User: The target is an arthropod palmitoyl-protein hydrolase: MAPGSNNVVIDAKDGNHTATIIFLHGLGDTGHGWAETFAAIKPSYCKLICPTAPAQPVTLNAGMIMPSWFDLMTLTHNGPEDAEGIAKASQSIIKIIEEEMSKHNIPAERILLGGFSQGGALSLHTGLRYSKPLAGILAFSCWLPLHKDYPDAFVQGNKEVPVLQCHGEADPLVPKMWGNMTADILKGFLKTFEFKVYRGMGHSSCNEELRDAAAFISKSLPPL

The starting binder is a nanobody: EVQLVESGGGLVQAGGSLRLSCAASGFTGRIISAYWYRQAPGKEREWVAAILGESVTFYADSVKGRFTISRDNSKNTVYLQMNSLKPEDTAVYYCNVDYKGEDGPRRNYWGQGTQVTVSS

This is the structural model for those sequences.
Amino acid sequence: MAPGSNNVVIDAKDGNHTATIIFLHGLGDTGHGWAETFAAIKPSYCKLICPTAPAQPVTLNAGMIMPSWFDLMTLTHNGPEDAEGIAKASQSIIKIIEEEMSKHNIPAERILLGGFSQGGALSLHTGLRYSKPLAGILAFSCWLPLHKDYPDAFVQGNKEVPVLQCHGEADPLVPKMWGNMTADILKGFLKTFEFKVYRGMGHSSCNEELRDAAAFISKSLPPL
Amino acid sequence: EVQLVESGGGLVQAGGSLRLSCAASGFTGRIISAYWYRQAPGKEREWVAAILGESVTFYADSVKGRFTISRDNSKNTVYLQMNSLKPEDTAVYYCNVDYKGEDGPRRNYWGQGTQVTVSS
Repeated sequence: MAPGSNNVVIDAKDGNHTATIIFLHGLGDTGHGWAETFAAIKPSYCKLICPTAPAQPVTLNAGMIMPSWFDLMTLTHNGPEDAEGIAKASQSIIKIIEEEMSKHNIPAERILLGGFSQGGALSLHTGLRYSKPLAGILAFSCWLPLHKDYPDAFVQGNKEVPVLQCHGEADPLVPKMWGNMTADILKGFLKTFEFKVYRGMGHSSCNEELRDAAAFISKSLPPL
Repeated sequence: EVQLVESGGGLVQAGGSLRLSCAASGFTGRIISAYWYRQAPGKEREWVAAILGESVTFYADSVKGRFTISRDNSKNTVYLQMNSLKPEDTAVYYCNVDYKGEDGPRRNYWGQGTQVTVSS
């Protein structure tokens, strides 16, 4: 039996698969959480993969077992981080990326990685350290994990990767200040970077954010 | 049309309890996450509690240990159990819900608010 095998895959239309979007959910969610949202905004030639994190105990929630990419100890910027768990989760996302390249012939430059909250953090960690140029990174309501490793951890081969970072001004769980701090670090080394803040949005999403994400996807993954 | 209606507010003496409900009508999908906020007269709206998915909960420090957020999916309802109430808890309480319809993207909705008054 394979718990956590509830990965959601939405194929490109009519077999015209020329790009892939990978979108990572937040703590306690599954691949189903964002799949229909991104299915509605993706180009027809993009395959969408929404993996589900393995179930594991989460320290912040008294060890309760739930889908989680890595352990969360605190909701504080300077709190301890699960570096080993983040690295392990990152390798599992890299495996998905490399399977798209080897099995489906989608080059790294046609793969866009994104996520929400914990999944957004993992997307930044993975994408900024990946050895090949990705089409882009889409980071919703998140932070940069292991931020003191940067800029040194940023991989030269991916120096042109475009990044769109989105954050709710009223986010009570991942405060906008964490988004600001992340953006300040990313500006220091990214060539193509945009940080957008949505007034009235909490730890959530809104139509304006999704329109901006759709525009970013279209620009980063143009039709062939 | 989706509407959120809070209920269960009222006047209660300090030390008492109230249970707030936030019921969704016009929904054909599911609640993904939910939040309670409150706003006292002359103050900014502040976050109180969150439930993400089925069971991941968070609380503001001012209510931790006294308030419990929960949900009942069969009724499309979110609750806030408020125990050991203090005069400082006096406010209009609002629910805020991320909702996913059967055929659409996630959307966020606010309720209209319910008054809680705690007398000393």

Where do they meet?

Reply: Every structure and outcome here is computed, and none comes from a binding experiment. Residues are numbered sequentially along each chain, without an antibody scheme.

The binder's framework W47 and CDR2 residues A50, L52 and F58 gather around target L173, while Y35 in CDR1 hydrogen-bonds to the backbone of target H203. CDR3 lies against the target helix carrying W34, E36 and T37, and also reaches target S204 and N207.

User: What does I32→R + G53→P + P105→L do to the nanobody?

Reply: This step is predicted to stabilize the complex greatly and becomes the baseline. Binder positions 32 in CDR1 and 53 in CDR2 start without steady contacts; now R32 forms a salt bridge with target D29, and P53 rests against the same aspartate. In CDR3, L105 keeps proline's contact with target T37 and extends to the hydrophobic L210. Nearby packing shifts too, with binder Y35 gaining target L173 and binder V56 losing target L27. Charge pairing and added nonpolar contact may both help, but the step doesn't separate their contributions.

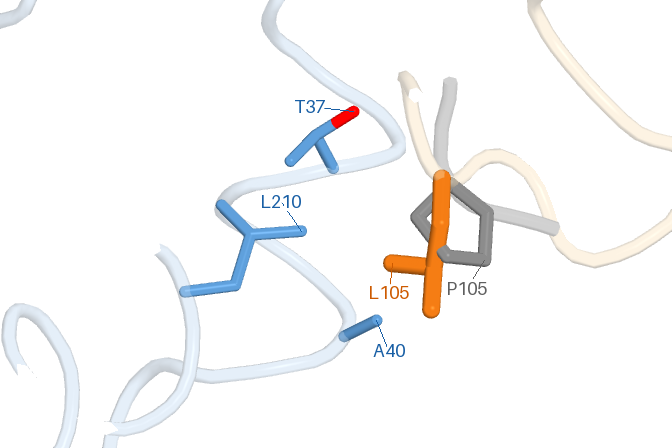
P105→L beside target T37, A40 and L210, with the old side chain gray, the new one orange and target residues blue. The close-ups each come from a single predicted structure, whose polar contacts are dashed; the text goes by what most predictions agree on, which may be fewer bonds.

User: What about L105→N?

Reply: It ranks lower, so leucine stays. Asparagine gives up the packing against target T37 and L210, only grazing N207 and L210, and neighboring binder G104 loses its backbone hydrogen bond with T37. A polar amide is probably a poor replacement for leucine beside this partly hydrophobic surface.

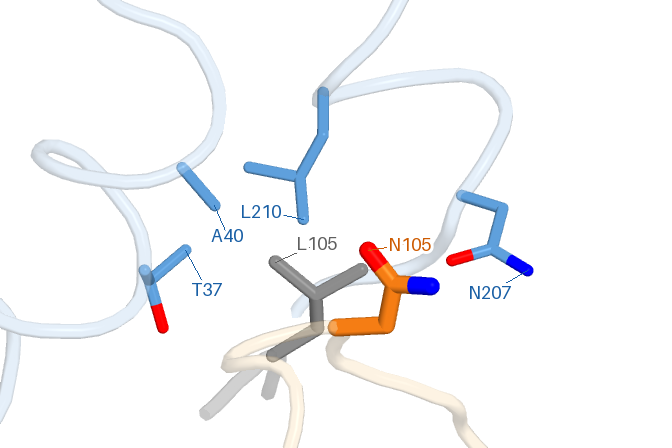
L105→N with target T37, A40, N207 and L210.

User: And E102→G, also in CDR3?

Reply: The predicted effect is positive, and G102 joins the baseline. Neither residue makes a lasting contact with the target, and the only change elsewhere is that binder F58 leaves target N61, so the contacts don't explain the gain. Glycine might let the loop turn more easily.

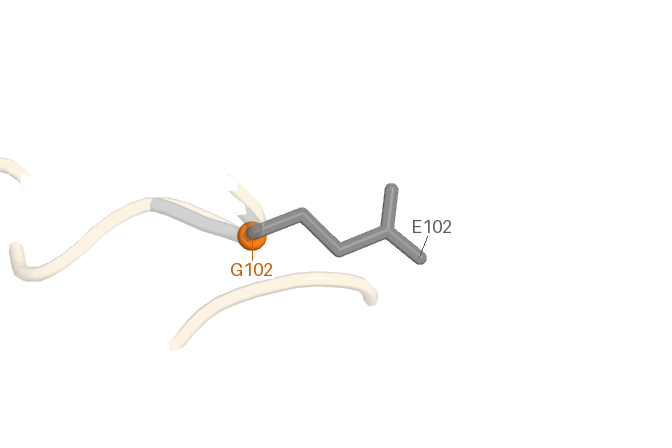
E102→G, with no target residue near enough to draw.

User: How does L105→I fare?

Reply: It is predicted to destabilize the complex and is dropped. Isoleucine still meets target T37 but trades L210 for A40. Binder G104 loses its backbone bond with T37, and binder P53 leaves target D29. Hydrophobicity alone seems insufficient: isoleucine branches closer to the backbone, which may spoil the fit.

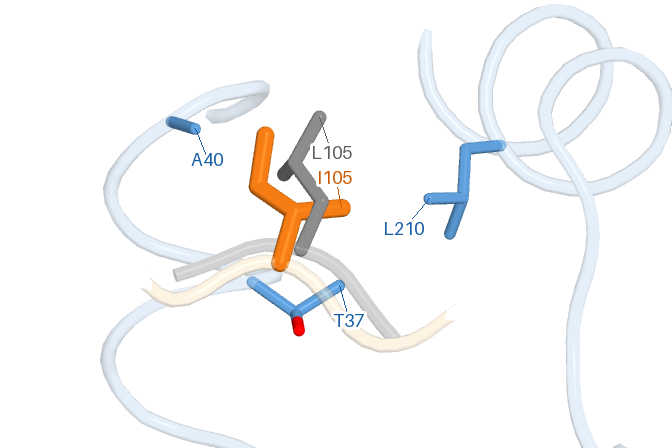
L105→I next to target T37, A40 and L210.

User: What happens with A50→S + N96→S + R106→K?

Reply: The design ranks far lower, with no reliable placement on the target. In the baseline, A50 in CDR2 touches target L173, and N96 in CDR3 skims target G200 and G202. Binder R106 does much more, forming a salt bridge with target D29, hydrogen-bonding to the G33 backbone, lying against W34 and bonding to T37 through its own backbone. Lysine keeps the charge but lacks arginine's flat guanidinium group. That could matter, though any of the three substitutions may contribute.

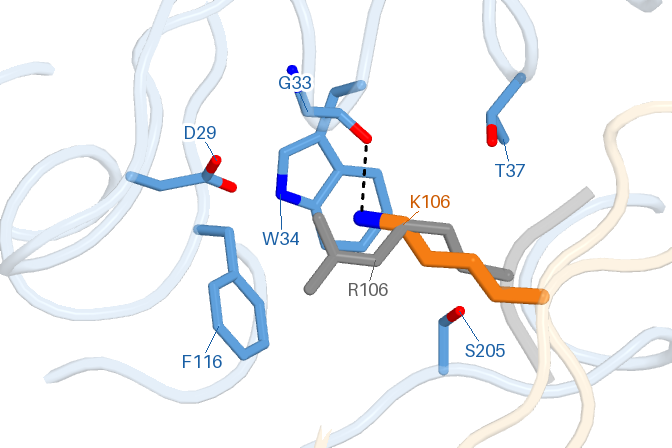
R106→K among target D29, G33, W34 and T37.

User: What does R107→K do?

Reply: Its predicted effect is negative, so the baseline holds. R107 in CDR3 hydrogen-bonds to target N207 and packs against it, whereas lysine merely brushes S204, S205 and N207. Since the charge is unchanged, arginine's reach and arrangement of hydrogen-bond donors are the likely advantage.

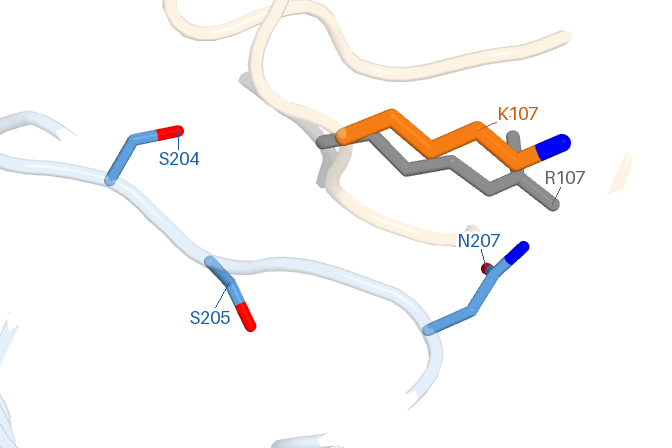
R107→K near target S204, S205 and N207.

User: And Y35→V in CDR1?

Reply: It ranks about level with the baseline, and tyrosine is retained. Y35 contacts target P172, L173 and H203 and hydrogen-bonds to the H203 backbone; valine keeps only P172. The contacts don't explain why this costs so little, a reminder that a well-connected residue can still be replaceable.

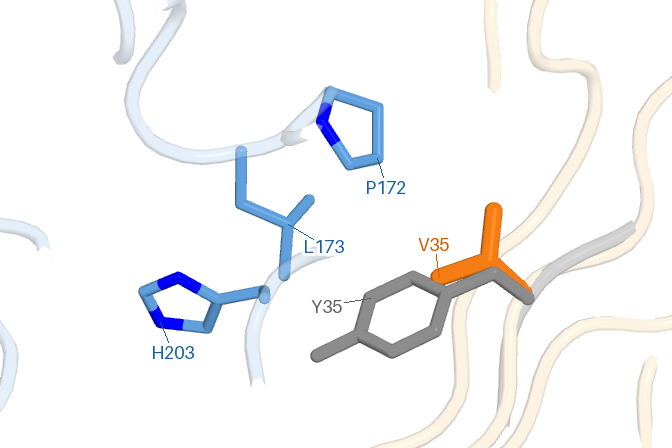
Y35→V with target P172, L173 and H203.

User: How about R106→Q?

Reply: This substitution is predicted to destabilize the complex severely. Glutamine makes only glancing contact with target T37 and S205, losing arginine's links to D29, G33 and W34. Its neighbors suffer too: binder L105 leaves target L210, and binder R107 loses its bond to target N207. New contacts from binder R32 and K100 to target G33 don't compensate. R106 appears to anchor this stretch of CDR3 in a way a shorter, neutral side chain cannot.

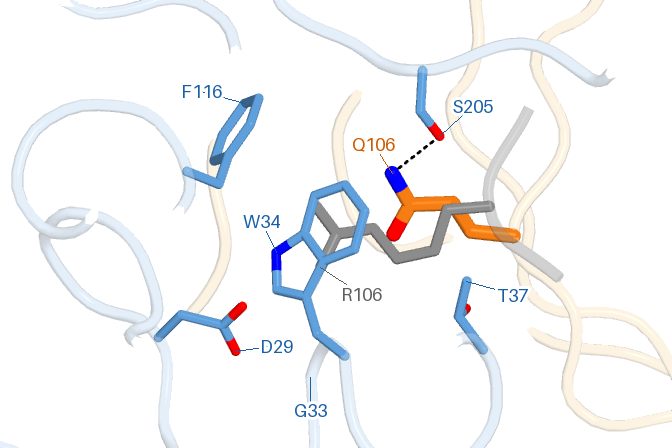
R106→Q amid target D29, G33, W34, T37 and S205.

User: What comes of V97→Y + L105→I + N108→K?

Reply: The predicted effect is strongly negative, and no dependable pose emerges. All three sit in CDR3. In the baseline, V97 hardly reaches target S204, while N108 nestles against target M201 and S204, hydrogen-bonds to the G202 backbone and pairs backbone to backbone with S205. Larger residues may crowd that loop. L105→I does less harm alone, which suggests that one or both of the others add to the damage.

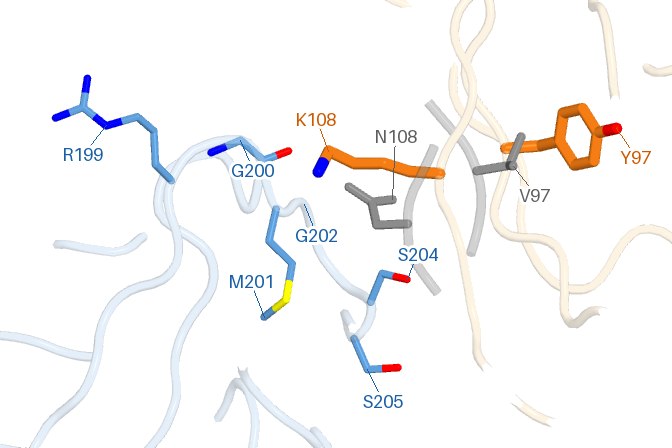
N108→K and V97→Y by target M201, G202, S204 and S205.

User: And N96→R?

Reply: It ranks much lower, and the binder can no longer be placed with confidence. N96, at the base of CDR3, only lightly touches target G200 and G202, so there is little direct contact to lose. More plausibly, a long, charged arginine cannot be accommodated so near that target loop.

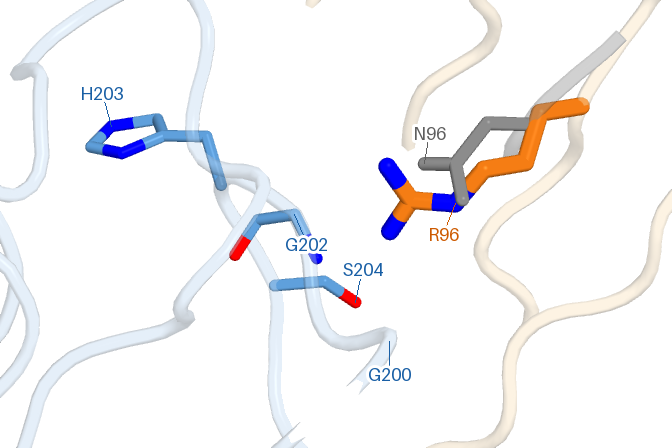
N96→R facing target G200, G202, H203 and S204.

User: What is the effect of G104→N?

Reply: It is predicted to destabilize the complex, so glycine remains. Asparagine preserves this CDR3 position's backbone hydrogen bonds with target T37 and adds packing against E36, leaving the decline unexplained by contacts. The loop may prefer a backbone shape that glycine adopts more readily.

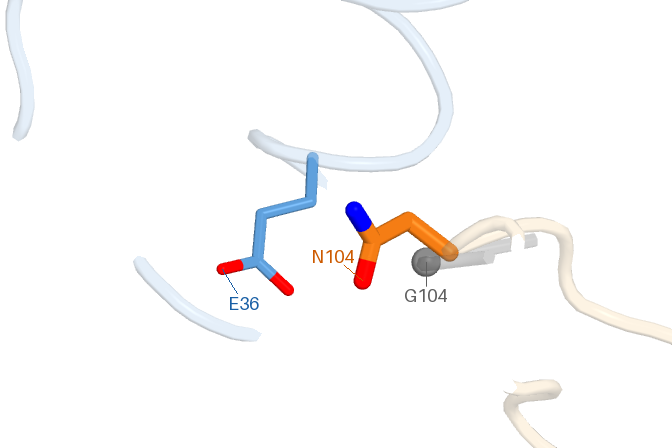
G104→N beside target E36.

User: How does R106→Y compare with the baseline?

Reply: It ranks far lower. Tyrosine still lies against target W34, but the D29 salt bridge and the hydrogen bonds to G33 and T37 disappear. Binder R107 also loses its bond to target N207, and binder N108 its contact with target M201. As with glutamine, the inference is that this site wants charge, hydrogen bonding and a flat packing surface together.

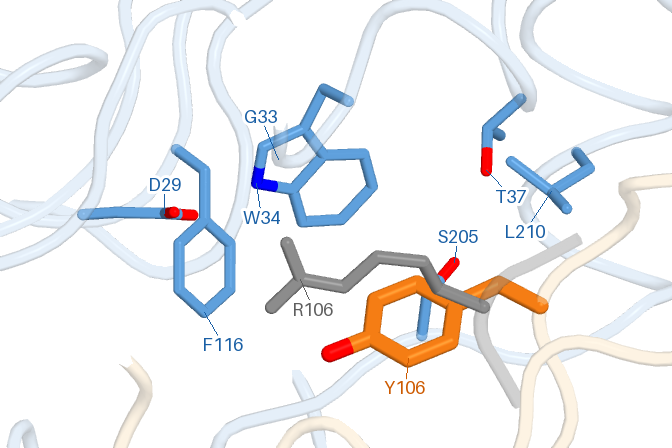
R106→Y with target D29, G33, W34 and T37.

User: What about R32→L + F58→N + R107→K?

Reply: Together they are predicted to destabilize the complex greatly, leaving its arrangement uncertain. The step removes the CDR1 charge paired with target D29, the CDR2 ring lying against target L60, L75 and L173, and the CDR3 arginine bonded to target N207. R107→K is unfavorable alone, but the further loss can't be divided between the other two.

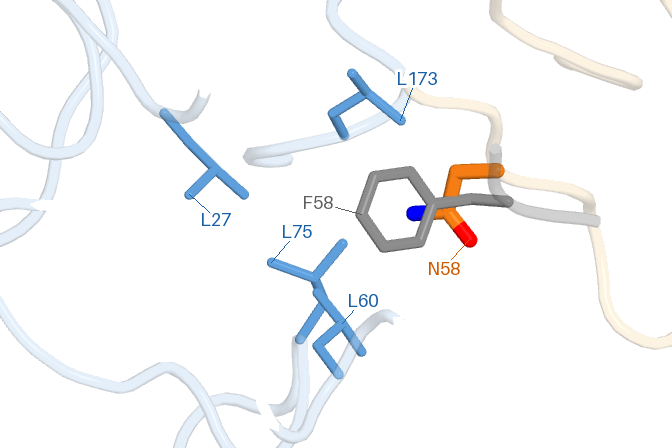
F58→N among target L27, L60, L75 and L173.

User: And E54→N in CDR2?

Reply: This ranks higher and is carried into the baseline. Glutamate and asparagine both rest against target G28, so the contacts offer no explanation. One possibility is that removing a negative charge eases repulsion from nearby target D29.

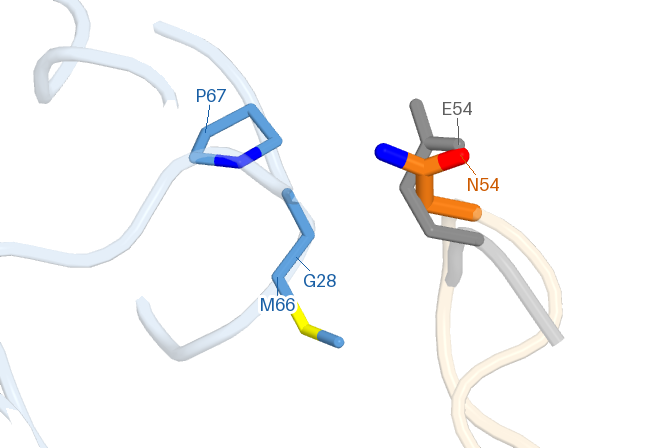
E54→N near target G28, M66 and P67.

User: What does D98→L + R106→W + N108→T do?

Reply: The predicted effect is sharply negative, with no trustworthy pose. Three polar CDR3 contacts change at once: D98 with target S204, R106 with target D29 and the adjoining helix, and N108 with the target loop around G202. Losing R106 is a reasonable suspect given the single substitutions there, but this step doesn't isolate it.

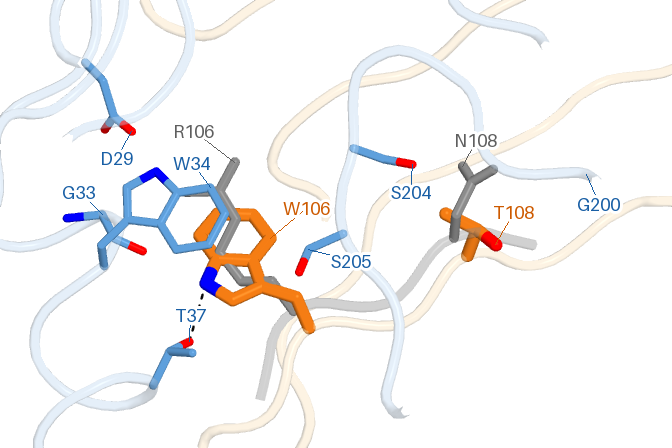
R106→W and N108→T with target D29, W34, T37, S204 and S205.

User: How about F58→H?

Reply: Histidine ranks lower and is not kept. In the current baseline, F58 in CDR2 sits among target L27, L60, L75 and L173. Histidine holds on to only L60 and L75. Its smaller, more polar ring probably suits this cluster of leucines less well.

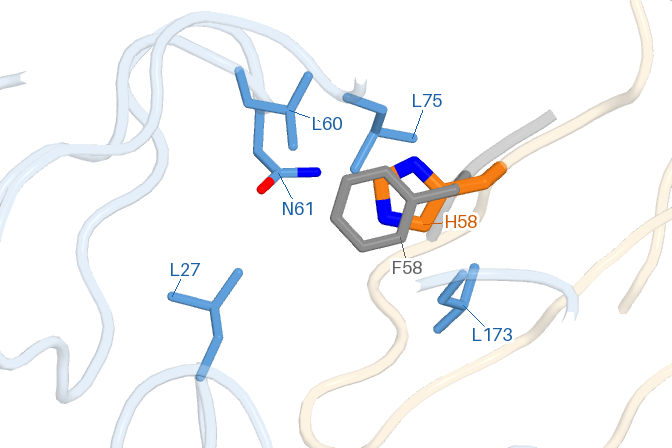
F58→H among target L27, L60, L75 and L173.

User: And P53→A?

Reply: The predicted effect is roughly neutral, and proline stays. Alanine loses the contact with target D29. Binder Y35 also loses its hydrogen bond to target H203, and binder L52 its packing with target L173. These contacts seem to count for little here, consistent with the tolerance of Y35→V.

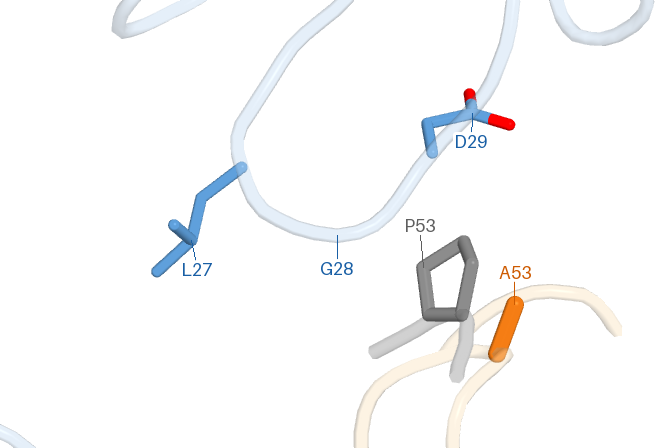
P53→A beside target L27, G28 and D29.

User: Which design is best overall?

Reply: The one carrying I32→R + G53→P + E54→N + E102→G + P105→L. It ranks far higher than the start, and its interface is predicted with confidence.

Its sequence is: EVQLVESGGGLVQAGGSLRLSCAASGFTGRIRSAYWYRQAPGKEREWVAAILPNSVTFYADSVKGRFTISRDNSKNTVYLQMNSLKPEDTAVYYCNVDYKGGDGLRRNYWGQGTQVTVSS

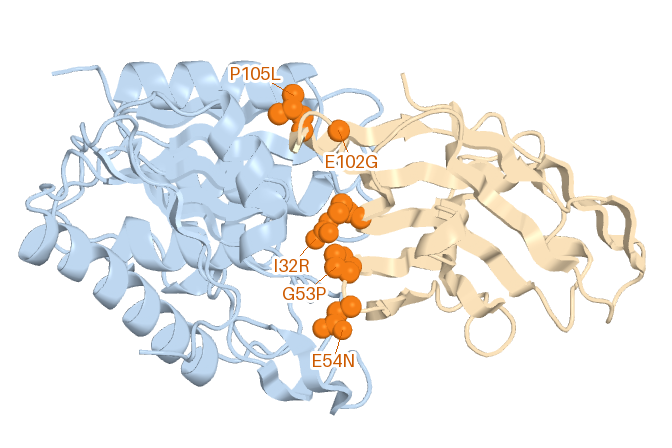
The whole final complex, with the target pale blue, the binder pale orange and side chains that differ from the start as orange spheres.

User: What does this target want from a binder?

Reply: The predictions most clearly favor arginine at binder position 106, joining target D29 to the helix at G33, W34 and T37. Around it, they prefer glycine at 104, leucine at 105 to reach target L210, and arginine at 107 to bond with target N207. In CDR2, they favor a hydrophobic phenylalanine at 58 for the target's leucine cluster. Binder R32, D98 and N108 make polar contacts that look worth preserving, though none is changed alone.

Glycine at binder position 102 and asparagine at 54 are favored over glutamate for uncertain reasons, while 35 and 53 tolerate the smaller residues tried. The predictions argue against arginine at 96, polar replacements at 58 or 105, and even the seemingly conservative L105→I and R107→K, where side-chain shape appears to matter.